Reading a minibinder's interface with an LppA-like lipoprotein

The binder covers a face of beta strands on its target, a bacterial LppA-like lipoprotein. Nonpolar and polar side chains share this surface, and acidic loops border it.

Target sequence: MRTSPAALLPVLVASALLGGCSAPGGLDPAEARDRFTTVLDDTQNEVGGEWENVDDPTARNCTIPLFVDGTRYPALRLADAPRDASEAAAAVTEYWQGLDYRVDSTAVGDVTELQGSGRGEVLVFRVSDDGMTLQGESECRPD

Starting binder, 92 residues: NELLEFLEFMLEMAELLYEAAPNMSEEDRFRFQSFFNFEFHRRIRRMVKRGGISPDVAKQLRQQLFYFQSPDDIRLAFEKMAKFFEKEKKKQ

A model of the two together, with the target as the first chain:
């Protein structure tokens, strides 16, 4: 029980390391922001409609475990109501789950709220017959 | 004046959040603030559609939408809204 799977694992790890383009230590704050905003842009495309991006460009201080200072970025996107709020919520849920986010759904009055969790990011989509918002924060990454 | 009523509502909500925030987790503060951003958004869109404010005023109001993770962010947002409210009130 000690040969076939173990031999494959070392080869795969060595190949990734030999690529030289590995991301040792993870993303910097700007790269984490780009990944995060790409997910938001693609979510907007999945829902459709005309969106206004009103992101505050100011970085936010945050703390990583063991008291390491970091940086993350907020985002806020606004749109008029979709043709069908339930279909919009379903599209966002399916899209985020396809990217391996955990999606929690809550109803607050007439508003459906979806919270996506994963990758150290926070994603929130809200929809009613009065409009949509998409917002969140990028992963906190060390400076 | 519909704009002044909206600004007063936003000031009351910002004050409520500022007072409650020290007893909330960061996750709960984010969800609470983000919910108010949604309410802000739908009220602005309604006012524009009814002709109660111009698109230019709506753009200025959207610049007051706030993201906060800390009591300092909440205090700054409250101060900005109070200044904007006083400016608009002087036009009456």

The binder lays its second helix across these strands, with further contacts from its third helix and the following loop. All structures and outcomes here come from computation, and none is measured. Every change is to the binder, and each variant is built on and compared with the baseline, the best design so far.

Does R42->H do anything to binding at all? Result: Yes, it is predicted to weaken it. R42, on the second helix, forms salt bridges with the target's D110 and D130. Histidine instead lies against target G131, M132 and T133, hydrogen bonding to the M132 backbone, and the binder shifts. A short, mostly uncharged side chain seems a poor substitute beside these acids.

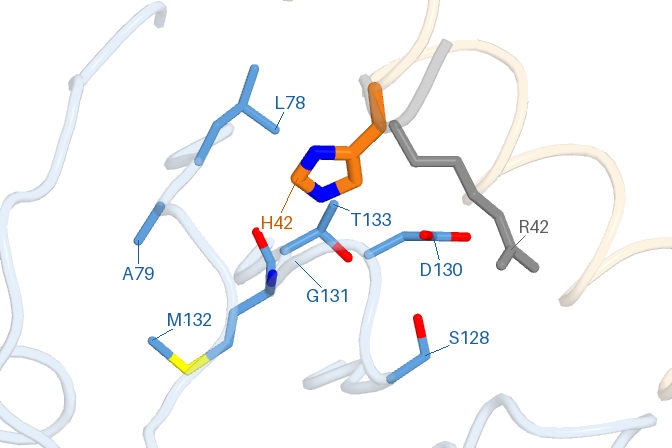
R42->H near target D130, G131, M132 and T133, with the old side chain gray, the new one orange and target residues blue. Dashes in these pictures mark polar contacts in a single prediction; only those that persist from model to model count as bonds in the text.

Is binding preserved in the R42->Q variant? Result: No, predicted binding is greatly reduced. Glutamine also reaches the target's M132 backbone, but cannot form salt bridges. New ones elsewhere, from binder R45 and K49 to target E52 and D80, apparently do not compensate.

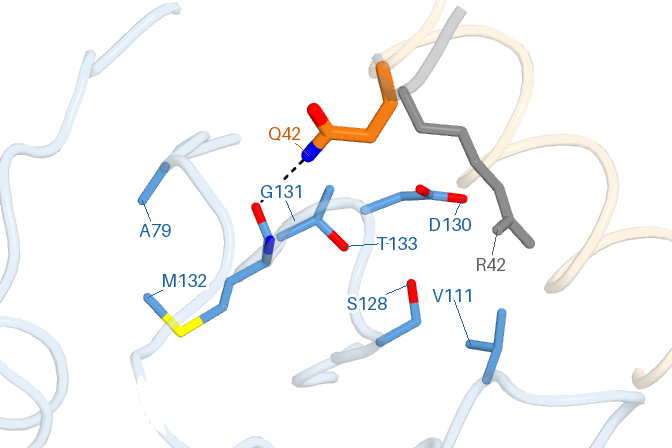
R42->Q beside target D130, G131 and M132.

Should I expect N37->M to leave binding intact, or change it? Result: Expect it to stay about the same. On the second helix, N37 only grazes target L76 and Q135, and methionine only grazes Q135, so there is probably little to lose. Binder F38 gives up contact with target V127, S128 and G131 without evident cost.

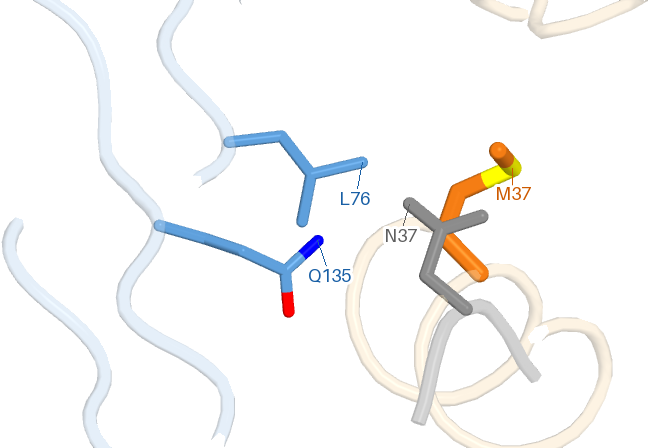
N37->M beside target L76 and Q135.

Does E26->L + Q33->V + N37->Y affect binding? Result: Yes, it weakens predicted binding. All three sit on the second helix. Leucine loses E26's salt bridge with target R72, position 33 stays out of steady contact, and tyrosine merely brushes target Q135. Binder H41 also loses its hydrogen bond to the target's A79 backbone. No single change can be blamed.

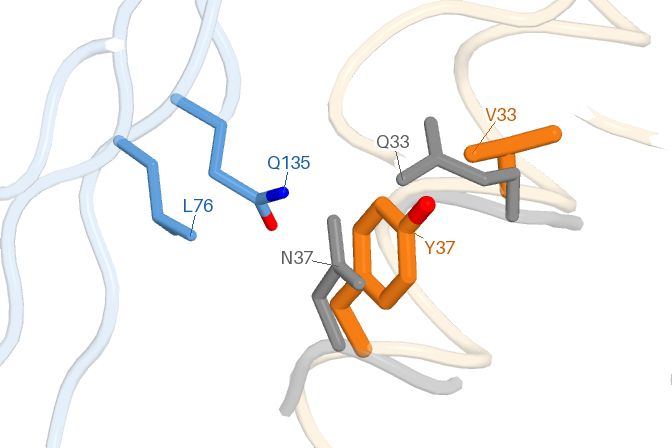
N37->Y and Q33->V with target L76 and Q135.

Does binding survive F30->Q + F38->L + D73->Y? Result: No, it is predicted to fall sharply, and no reliable bound arrangement emerges. In the baseline, F30 rests on the target's V122, V124 and Q135 through E137, while F38 fits among V111, R126 through S128 and G131 through T133. D73, on the binder's fourth helix, hardly reaches target R60. Losing both rings is a plausible cause, though the changes are not separated.

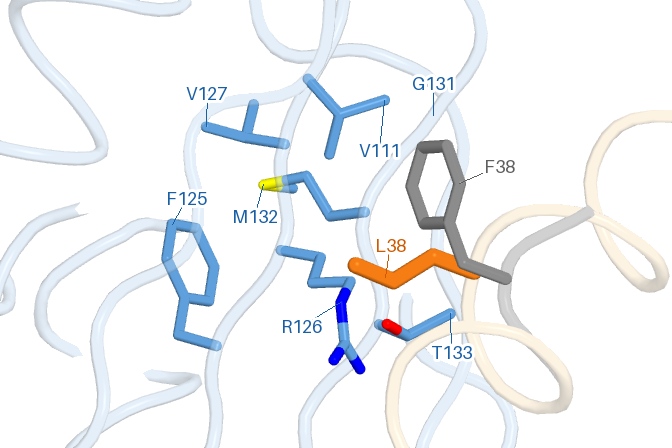
F38->L, overlaid on the baseline pose, near target V111, R126 and T133.

Will F30->Y + F38->A + D73->M leave binding intact? Result: Expect a large change for the worse, with no dependable placement of the binder. Tyrosine keeps a ring at 30 but adds a hydroxyl, while alanine removes most of the side chain at 38. The emptied site is a likely culprit, but the other changes may contribute.

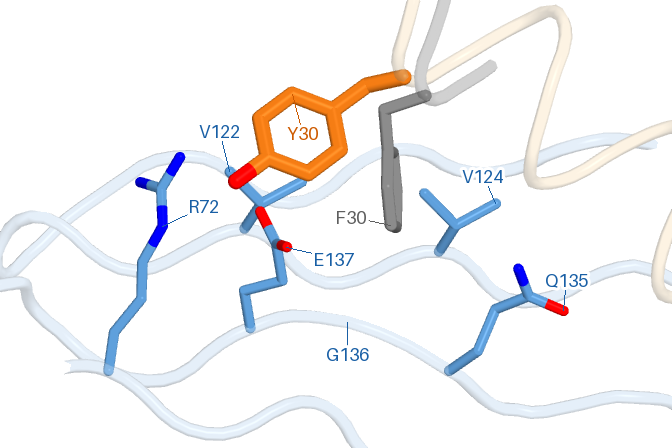
F30->Y, overlaid on the baseline pose, near target V122, V124 and E137.

Does S34->Q + R42->N + Q69->Y do anything to binding? Result: Yes, it greatly weakens predicted binding and leaves the pose uncertain. S34, on the second helix, hydrogen bonds to target R126 and lies against Q135, where glutamine may not fit. The binder's loop residue Q69 only skims target R60 and E137. Asparagine removes the charge at 42, a loss that has already looked costly by itself.

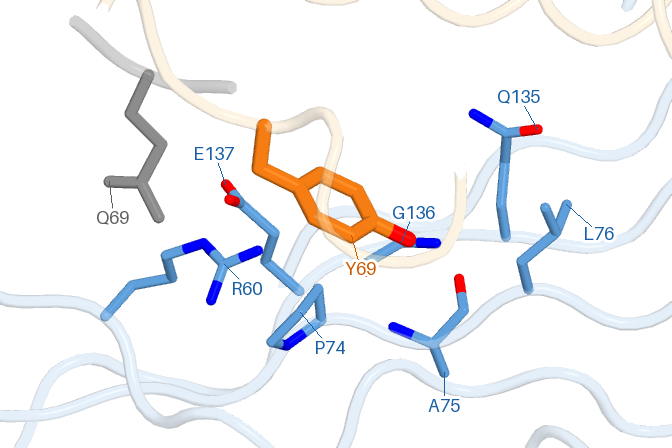
Q69->Y, overlaid on the baseline pose, near target R60, P74 and E137.

Is binding preserved with R42->Y? Result: No, it is much reduced in the prediction, which finds no convincing pose. Tyrosine is large but cannot pair its way into salt bridges with target D110 and D130. Every replacement tried here gives up arginine's positive charge, suggesting that bulk and hydrogen bonding are not enough.

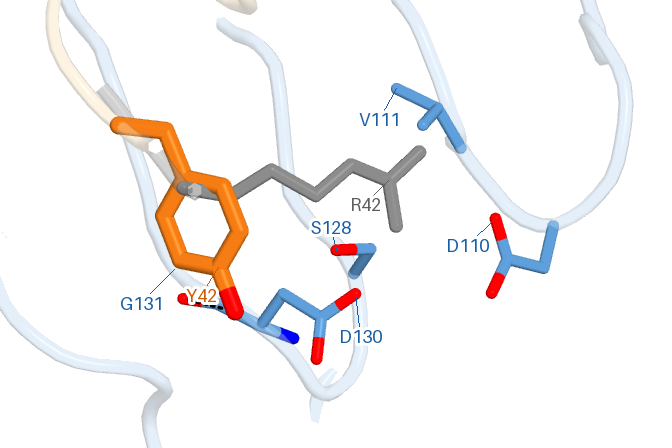
R42->Y beside target D110 and D130.

Should I expect F30->E to change binding? Result: Yes, expect it to be far worse, with no settled pose. Glutamate would put a negative charge by the target's nonpolar V122 and V124 and acidic E137. Lost ring packing and repulsion could both contribute.

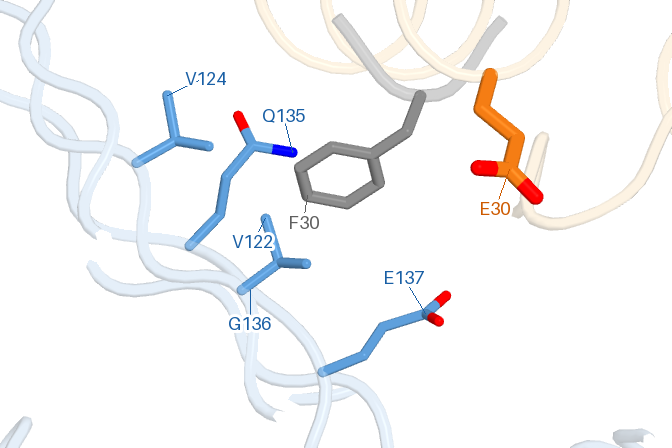
F30->E near target V122, V124 and E137.

Does R31->F + S34->F + F35->Y affect binding? Result: Yes, predicted binding weakens severely, and the binder cannot be placed with confidence. In the baseline, R31 forms a salt bridge with target E113 and a hydrogen bond with Q115, and F35 lies against target V108 and R126. Phenylalanines remove the polar side chains at 31 and 34 and may crowd the helix, but the individual effects are unknown.

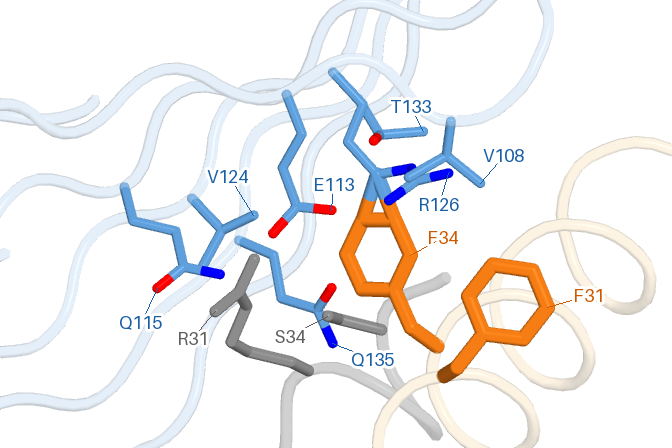
S34->F and R31->F near target E113, Q115 and R126.

Is binding preserved in the F38->V variant? Result: No, modelled binding drops steeply, without a trustworthy pose. Valine is nonpolar, but probably too short to span the site from target V111 to T133 as the ring does. Its branching near the backbone also suits a helix less well.

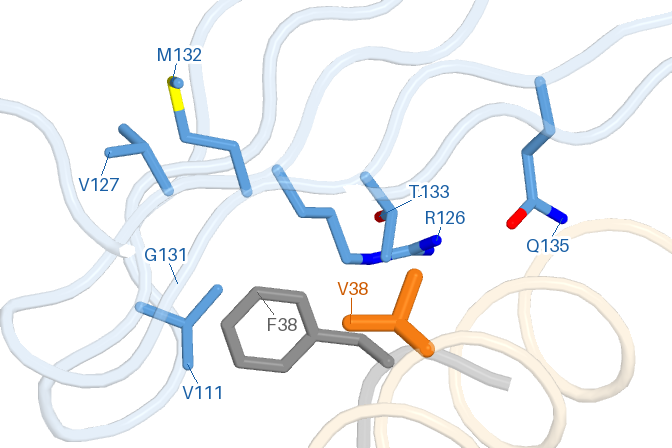
F38->V, overlaid on the baseline pose, among target V111, R126 and T133.

Will F30->W + F66->Y + Q69->G leave binding intact, or change it? Result: Expect a change for the worse. Tryptophan keeps most of F30's packing and hydrogen bonds to target E137, but loses Q135. On the third helix, tyrosine reaches target D56 where F66 had no steady partner, while glycine gives up Q69's faint contacts. The contacts do not clearly explain the decline.

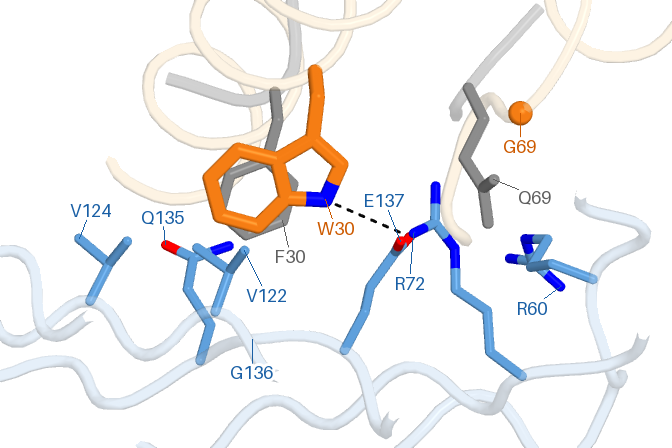
F30->W and Q69->G near target R60, V122, V124 and E137.

Does S34->W do anything to binding at all? Result: Yes, it is predicted to weaken it greatly, leaving no credible pose. Serine sits close against target R126 and Q135. Tryptophan removes its hydroxyl and probably needs more room than exists there, a reading that also fits the variants carrying glutamine or phenylalanine at 34.

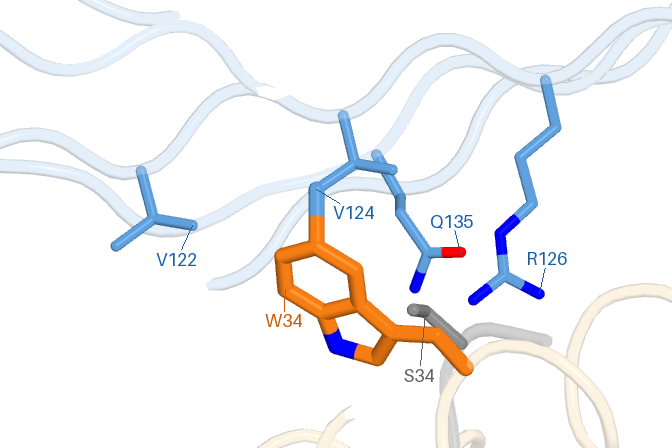
S34->W near target R126 and Q135.

Is binding preserved with F36->I? Result: Preserved and improved, by prediction, so this becomes the baseline. Neither side chain at this second-helix position steadily touches the target. Elsewhere, binder R31 and Q69 gain packing against target Q115 and P74, respectively. The effect may be indirect, through the binder's own packing, but the contacts do not establish that.

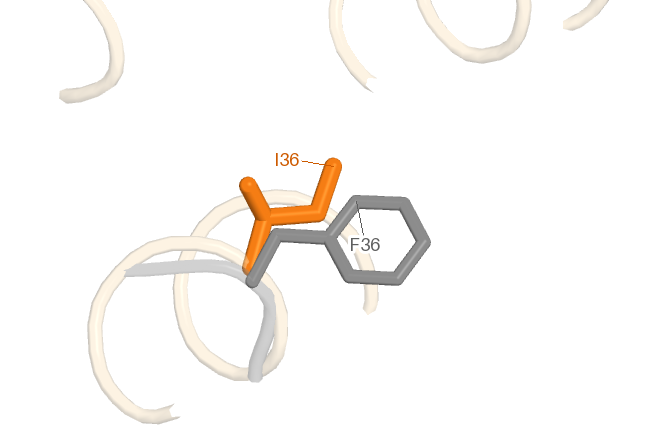
F36->I, with no target residue close enough to be drawn.

Should I expect E2->D + Q33->R + Y67->H to change binding? Result: Yes, expect a change for the better, and all three carry forward with I36. Y67 has no steady contact in the current baseline. Histidine lies against the target's D55 and D56 and hydrogen bonds to the backbone of V54 and D56, plausibly securing the binder's loop. Binder F66 also gains contact with target L78, while E26 loses its salt bridge. Position 2, on the first helix, stays away from the target, and R33 approaches the like-charged target R60. H67 is the likeliest contributor, but it is not tested alone.

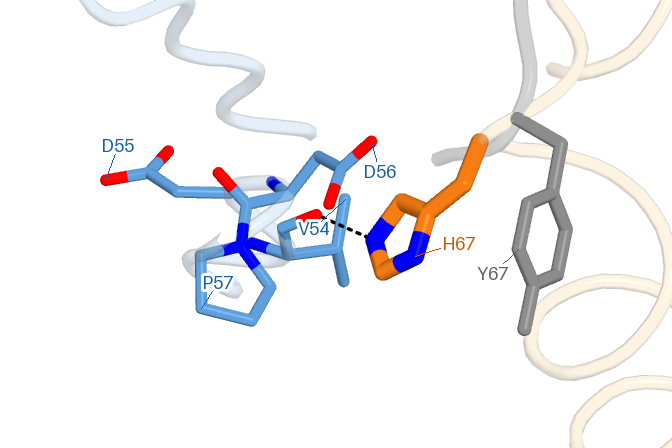
Y67->H beside target V54, D55, D56 and P57.

Does E26->D + F38->I + R46->K affect binding? Result: Yes, it strongly weakens predicted binding. Position 26 has no steady contact before or after. Isoleucine touches only target L76 and T133, abandoning most of F38's site, and lysine loses R46's salt bridge with target D130 despite keeping the charge. The binder shifts, and either loss could be responsible.

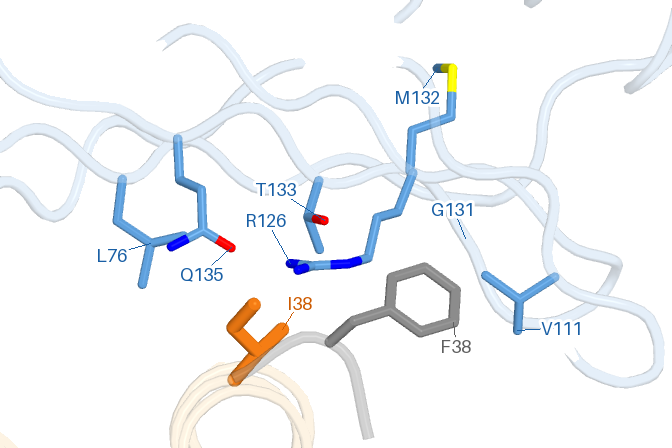
F38->I near target L76, V111, R126 and T133.

The best design overall carries E2->D + Q33->R + F36->I + Y67->H. Its predicted binding is far better than the starting design's, and its interface is modelled with confidence.

Final binder: NDLLEFLEFMLEMAELLYEAAPNMSEEDRFRFRSFINFEFHRRIRRMVKRGGISPDVAKQLRQQLFHFQSPDDIRLAFEKMAKFFEKEKKKQ

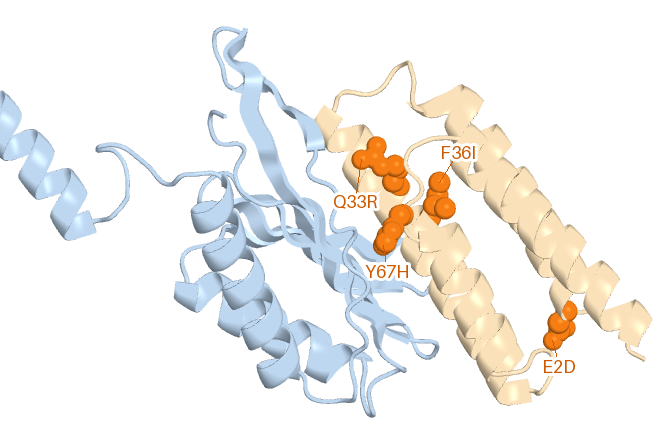
The final complex, with the target pale blue, the binder pale orange and side chains that differ from the start as orange spheres.

For this target, the predictions favor a helix with phenylalanine at 30 and 38 covering the strands, a small serine at 34 beside target R126, and arginine at 42 pairing with target D110 and D130. The best design also retains polar contacts from binder R31, H41, R45, R46 and R62, though none is tested alone. Away from this core, the predictions favor isoleucine at 36 and, as part of a combined change, histidine at 67 against the target's acidic loop. They argue against a negative charge at 30, bulk at 34, smaller nonpolar side chains at 38 and losing the positive charge at 42.